The target is a GAF domain-containing protein from a Campylobacterota bacterium.

Target sequence: MTENIKIKKELAKEEFTRISHKFQKSIEKQTDSRYLSKSFQEFTKQVTPAEKVQLLLVSEPNKILKTTTLEENIMINISSSKSMLAKCYQTKKALFSNDVELESDYNQDIDNFLSCPLKNLLLLPLLNRDDEIEGIVWAGISQKDWNQYTQCDIEYMMQVCILDEKITIEEEEHQEKPKQKKPKQKSTPNAIGRLKSWLLN

Starting binder: SGYEEAVERMRLMLDLDEVIPERTKAQVREALRDVPRSAAELKQTILRFLDRYPNFSEEVGQHLSRLFRALVRQYQMYDDWLARQ

All structures and binding outcomes here were computed rather than measured.

## Variant 1: L50D and R69W

Binder L50, in helix 3, packed against target I192, L195 and K196. Binder R69, in helix 4, paired with target D131, hydrogen-bonded to the backbone of N128 and R129, and lay against L195 and W198. Relative to the starting design, L50D with R69W greatly reduced predicted binding. The variant could not be placed reliably. Either burying a carboxylate in a hydrophobic patch or losing the arginine's polar contacts could have been responsible.

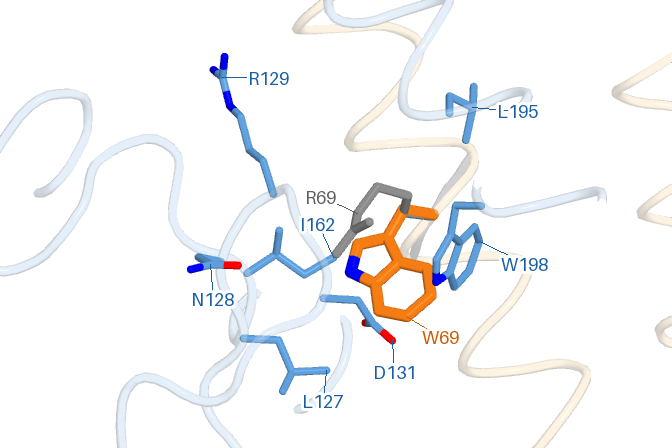
R69W on the earlier pose near target R129, D131 and W198, with the old side chain gray, the new one orange and target residues blue. Throughout, dashed lines are the polar contacts of just the one model drawn; only those that persist from model to model count as bonds in the text.

## Variant 2: Q74S

Binder Q74, in helix 4, hydrogen-bonded to the backbone of target E155 and leaned on Q159. With the running best as the baseline, Q74S left predicted affinity about level. Serine only grazed E155, so the glutamine's contacts seemed dispensable.

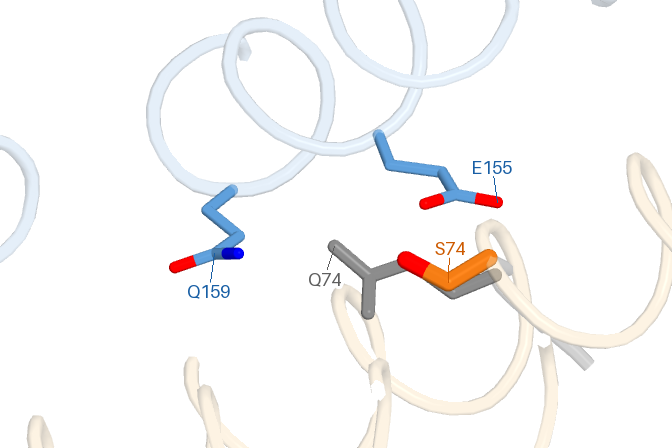
Q74S with target E155 and Q159.

## Variant 3: E58N

Binder E58, early in helix 4, rested on target N190 and hydrogen-bonded to the backbone of A191. The modelled result of E58N was a loss of binding relative to the running best. No dependable pose emerged; asparagine may have lacked the reach or charge to hold this spot.

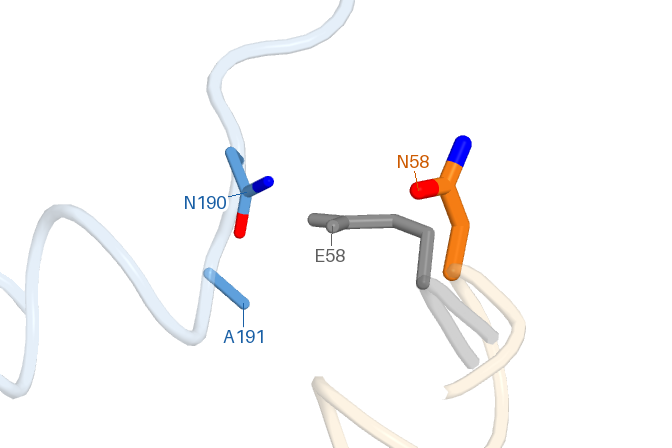
E58N with target N190 and A191.

## Variant 4: L12K and E18K

Binder L12, in helix 1, touched target K13 and T17, while binder E18, in a loop, paired with target K25. With L12K and E18K, predicted binding stayed put. Neither lysine found a lasting partner, and the binder shifted, its M13 and L16 leaving target T17. The contacts did not explain why this cost so little.

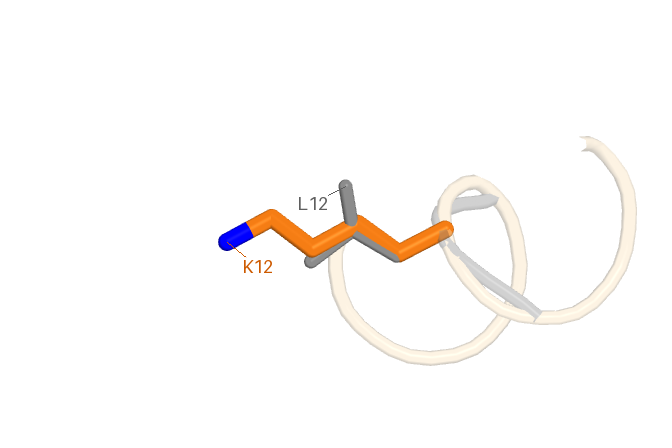
L12K, with the old binder laid onto the new pose and no target residue close enough to draw.

## Variant 5: I46L

Binder I46, in helix 3, packed against target L199. I46L left computed binding much as it was. Leucine kept that contact, though binder R73 came off target W198. Either aliphatic shape apparently sufficed.

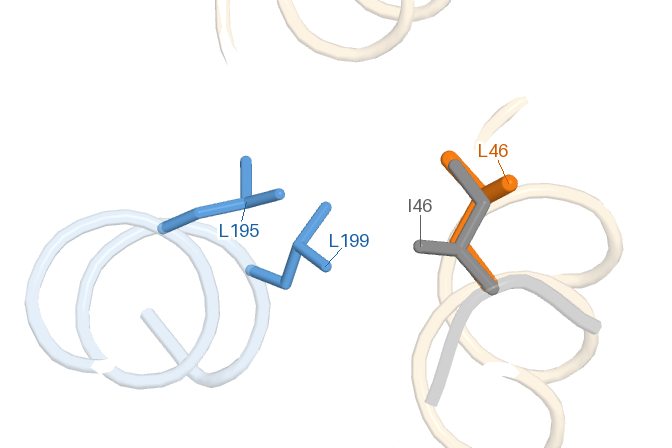
I46L with target L195 and L199.

## Variant 6: E8R and L50R

Binder E8, in helix 1, just brushed target K13, while binder L50 sat against target I192, L195 and K196. Together, E8R and L50R sharply reduced predicted binding. The model found no convincing pose. As in variant 1, a charge had replaced L50, which suggested a need for a hydrophobic side chain there, although neither variant isolated that edit.

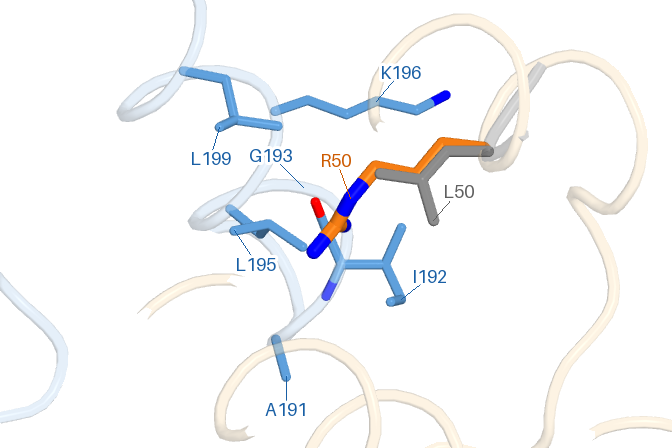
L50R on the earlier pose, with target I192, L195, K196 and L199.

## Variant 7: D17H and R73N

Binder D17, in a loop, lay at the fringe of target H21. Binder R73, in helix 4, packed against target L127, I162 and W198 and hydrogen-bonded to the backbone of C161. D17H with R73N kept predicted affinity near baseline. Histidine made no persistent contact, asparagine kept only W198, and the pose shifted, shedding some helix 1 packing. Arginine therefore seemed unnecessary at position 73.

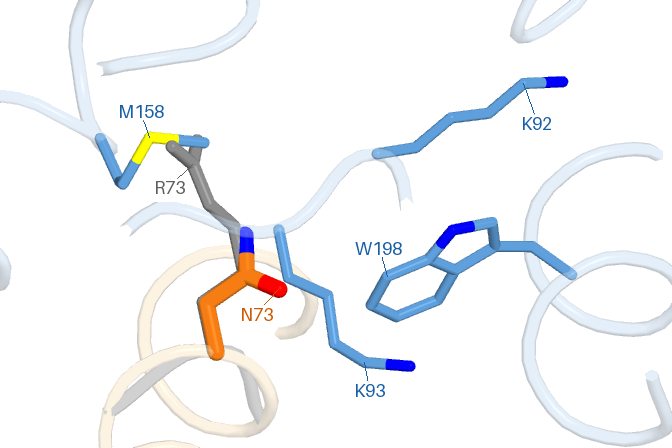
R73N, with the old binder laid onto the new pose, near target K92, K93, M158 and W198.

## Variant 8: S65I

Binder S65, in helix 4, sat against target L195. For S65I, the computed result was a large loss of binding. No trustworthy pose remained. A hydrophobic residue might seem a natural partner for leucine, but the branched isoleucine probably needed more room than was available.

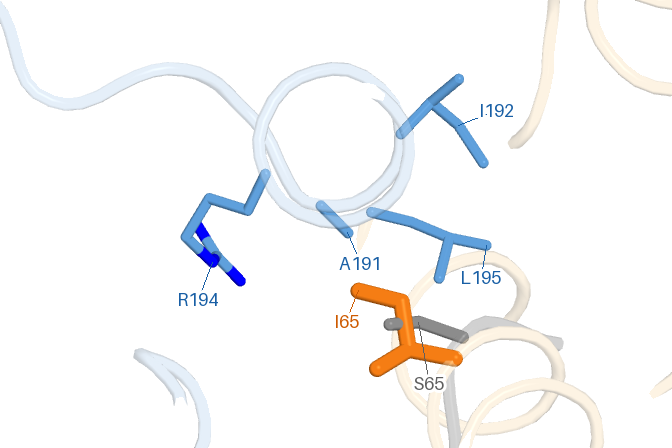
S65I with target A191, I192, R194 and L195.

## Variant 9: E58Y

Binder E58 still held target N190 and the backbone of A191. With E58Y, predicted binding went down. The pose was again uncertain. Since both a smaller amide and a larger ring had fared worse, the carboxylate itself probably mattered.

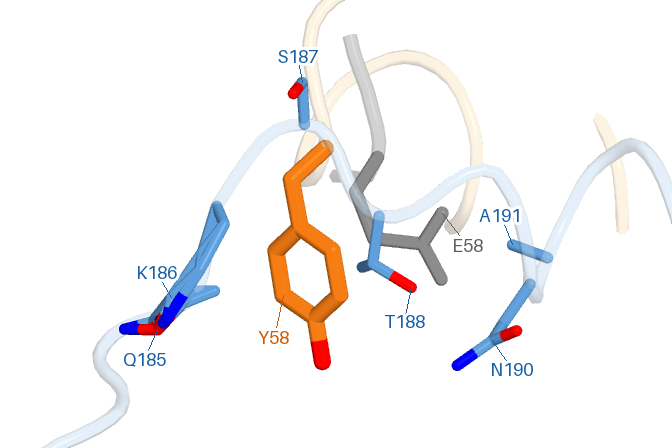
E58Y with target Q185 through T188, N190 and A191.

## Variant 10: R69K and R73M

Binder R69 linked target D131 and the N128–R129 backbone to L195 and W198. One helical turn on, binder R73 met target L127, C161, I162 and W198. R69K with R73M strengthened predicted binding, and this variant became the running best.

Lysine kept the R129 backbone bond, L195 and W198, and added I162, though it lacked the D131 salt bridge in this model. Methionine packed among target L127, M158 and W198, and binder R66 also reached target I162. Slimmer side chains with one less charge plausibly suited this hydrophobic surface, but the credit could not be divided between the edits.

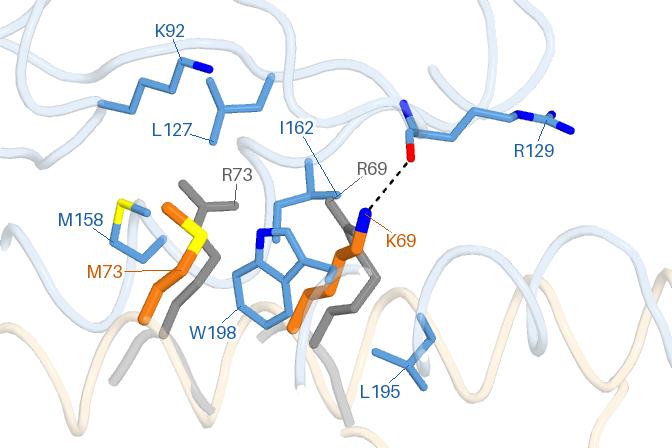
R69K and R73M with target L127, R129, M158, I162, L195 and W198.

## Variant 11: L12R and A70Q

Binder L12 touched target K13 and T17, and binder A70, in helix 4, skimmed target M158 and Q159. L12R with A70Q reduced modelled binding relative to the running best. Arginine paired with target D109 in a shifted pose, while glutamine found no stable partner. Binder R9 lost target E155 and Y156, and binder M13 lost target T17, so the new salt bridge may have cost more than it returned.

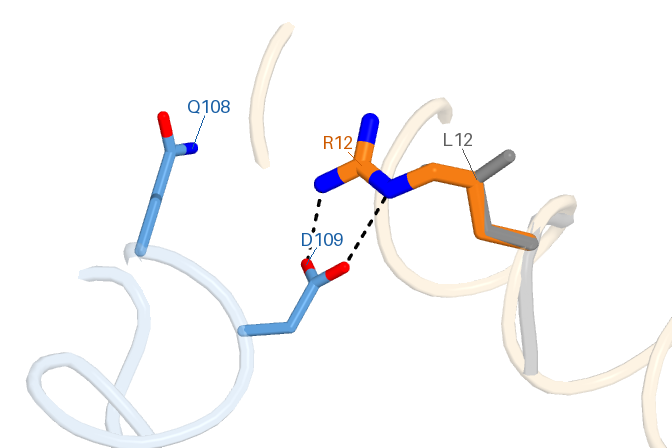
L12R, with the old binder laid onto the new pose, near target Q108 and D109.

## Variant 12: R9H and Q85T

Binder R9, in helix 1, formed a salt bridge with target E155 and lay against K13 and Y156. The binder's terminal Q85 had no regular contact. R9H with Q85T lowered predicted affinity far below the running best. Histidine packed against target F16, Y156 and Q159 but gave up E155, and binder L16 lost its backbone hydrogen bond to target H21. As threonine also stayed clear of the target, the missing salt bridge was the likelier cause.

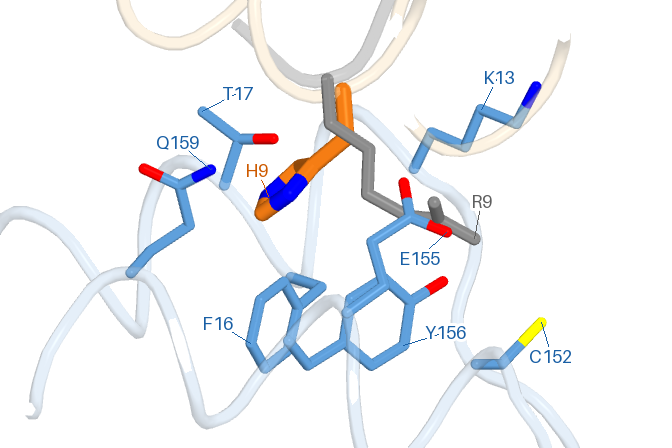
R9H with target K13, F16, E155, Y156 and Q159.

## Variant 13: M13F

Binder M13, in helix 1, nestled among target T17, S20, H21 and Q159. The predicted result of M13F was a gain in binding, and the edit was carried forward. Phenylalanine kept the same four neighbours, and binder A70 settled against target Q159, although binder L16 and K69 each lost a backbone hydrogen bond. The broad, rigid ring probably filled the site better than flexible methionine.

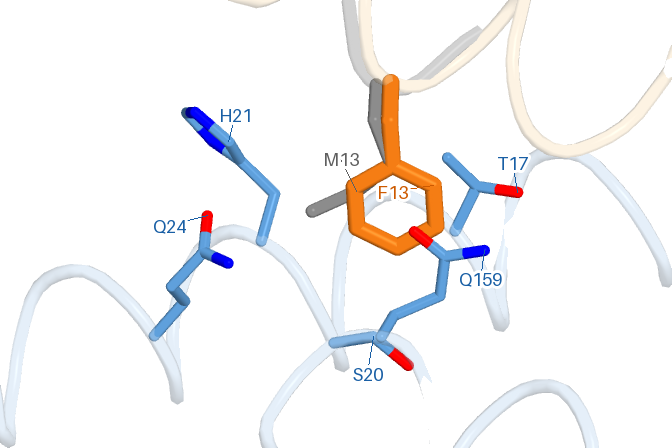
M13F with target T17, S20, H21, Q24 and Q159.

## Variant 14: A6K and Q74S

Binder A6, in helix 1, hardly reached target E155, while binder Q74 now packed against target E155 and M158. With A6K and Q74S, predicted binding went up, and both edits joined the running best. Lysine formed a salt bridge with E155, and serine hydrogen-bonded to the same glutamate. The neutral result for Q74S alone pointed toward the lysine, but that was on an earlier background where serine made no such bond, so both may have contributed.

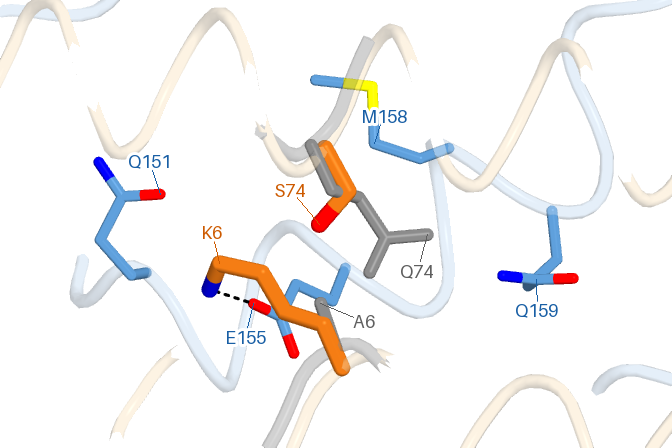
A6K and Q74S with target Q151, E155, M158 and Q159.

## Variant 15: L12R and A70Q

On this newer background, binder L12 still touched target K13 and T17, and binder A70 rested on target Q159. L12R with A70Q weakened computed binding. Glutamine gained a hydrogen bond to the Q159 backbone, but arginine sat beside the like charge of K13, and binder M77 lost target M158. Repulsion may have contributed, though lysine at position 12 had been tolerated in a shifted pose, leaving crowding at position 70 as another candidate.

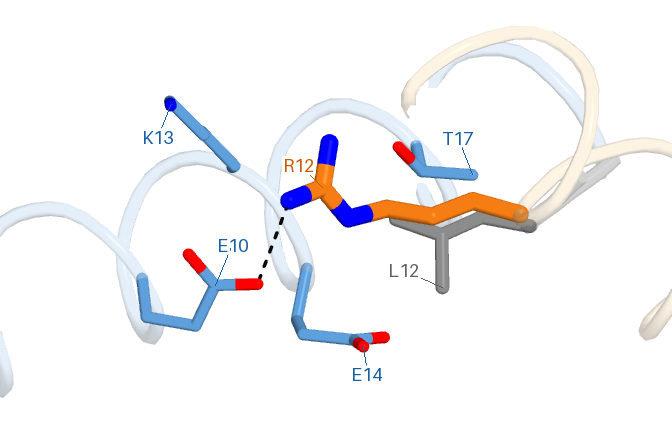
L12R with target E10, K13, E14 and T17.

## Variant 16: D15G

Binder D15, in helix 1, had no consistent contact with the target. D15G did essentially nothing to predicted binding. Glycine made no contact either, and binder M73 merely traded target C161 for L127, as suited an edit outside the interface.

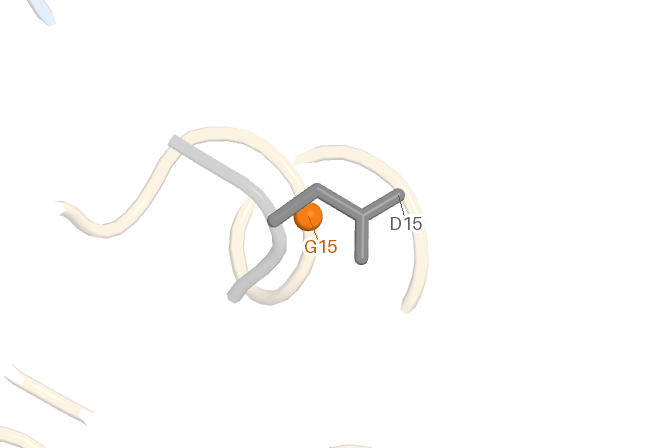
D15G, with no target residue close enough to draw.

## Variant 17: K69R and A70N

Binder K69 by now paired with target D131 and packed against I162, L195 and W198, while binder A70 lay on target Q159. K69R with A70N dropped predicted affinity well below the running best. Arginine retained D131, L195 and W198 but lost I162, and asparagine hydrogen-bonded to the Q159 backbone. Further along the helix, binder M77 lost target F96 and Q151. The larger side chains may have disturbed the seating of helix 4, but neither edit was tested alone.

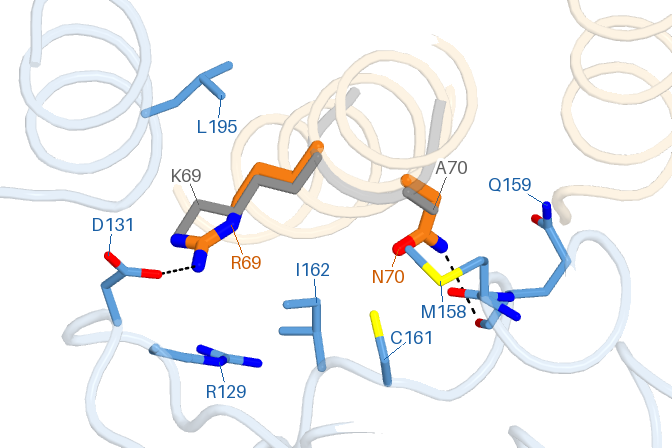
K69R and A70N with target R129, D131, Q159, I162 and L195.

## What the predictions favor

The best design overall was variant 14, carrying A6K, M13F, R69K, R73M and Q74S. It had a confidently modelled interface and far better predicted binding than the start.

Final binder: SGYEEKVERMRLFLDLDEVIPERTKAQVREALRDVPRSAAELKQTILRFLDRYPNFSEEVGQHLSRLFKALVMSYQMYDDWLARQ

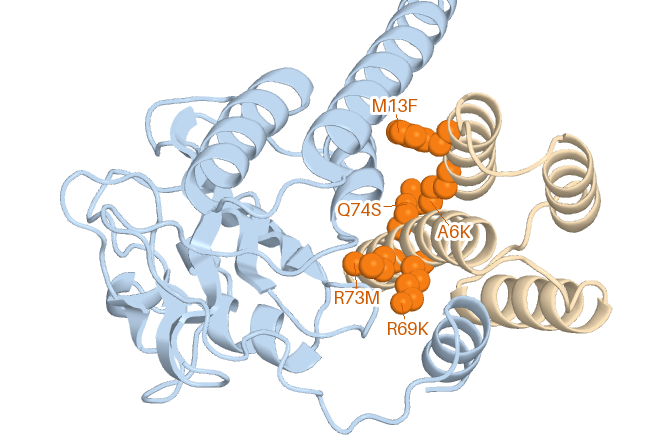
The final complex, with the target pale blue, the binder pale orange and the side chains that differ from the start as orange spheres.

The predictions favor a hydrophobic face on binder helices 3 and 4, with I46 (or leucine), L47, L50, F68 and V72 covering target I192, L195, W198 and L199. Next to it, they favor lysine at binder 69, reaching across hydrophobic residues to target D131, together with methionine at 73 against target M158 and W198. Binder 58 is best kept as glutamate, which in the final model held the target's A191 backbone and paired with R194.

On binder helix 1, they favor phenylalanine at 13 against target T17, S20 and H21, with leucine beside it at 12. Target E155 is best met by positive charges at binder 6 and 9 and a serine at 74.

They argue against bulk at binder 65 and, on the weaker evidence of paired edits, against charge at 50, histidine at 9, arginine at 12 and amides in place of alanine at 70. An added hydrogen bond or salt bridge was no guarantee of better predicted binding when contacts elsewhere were lost.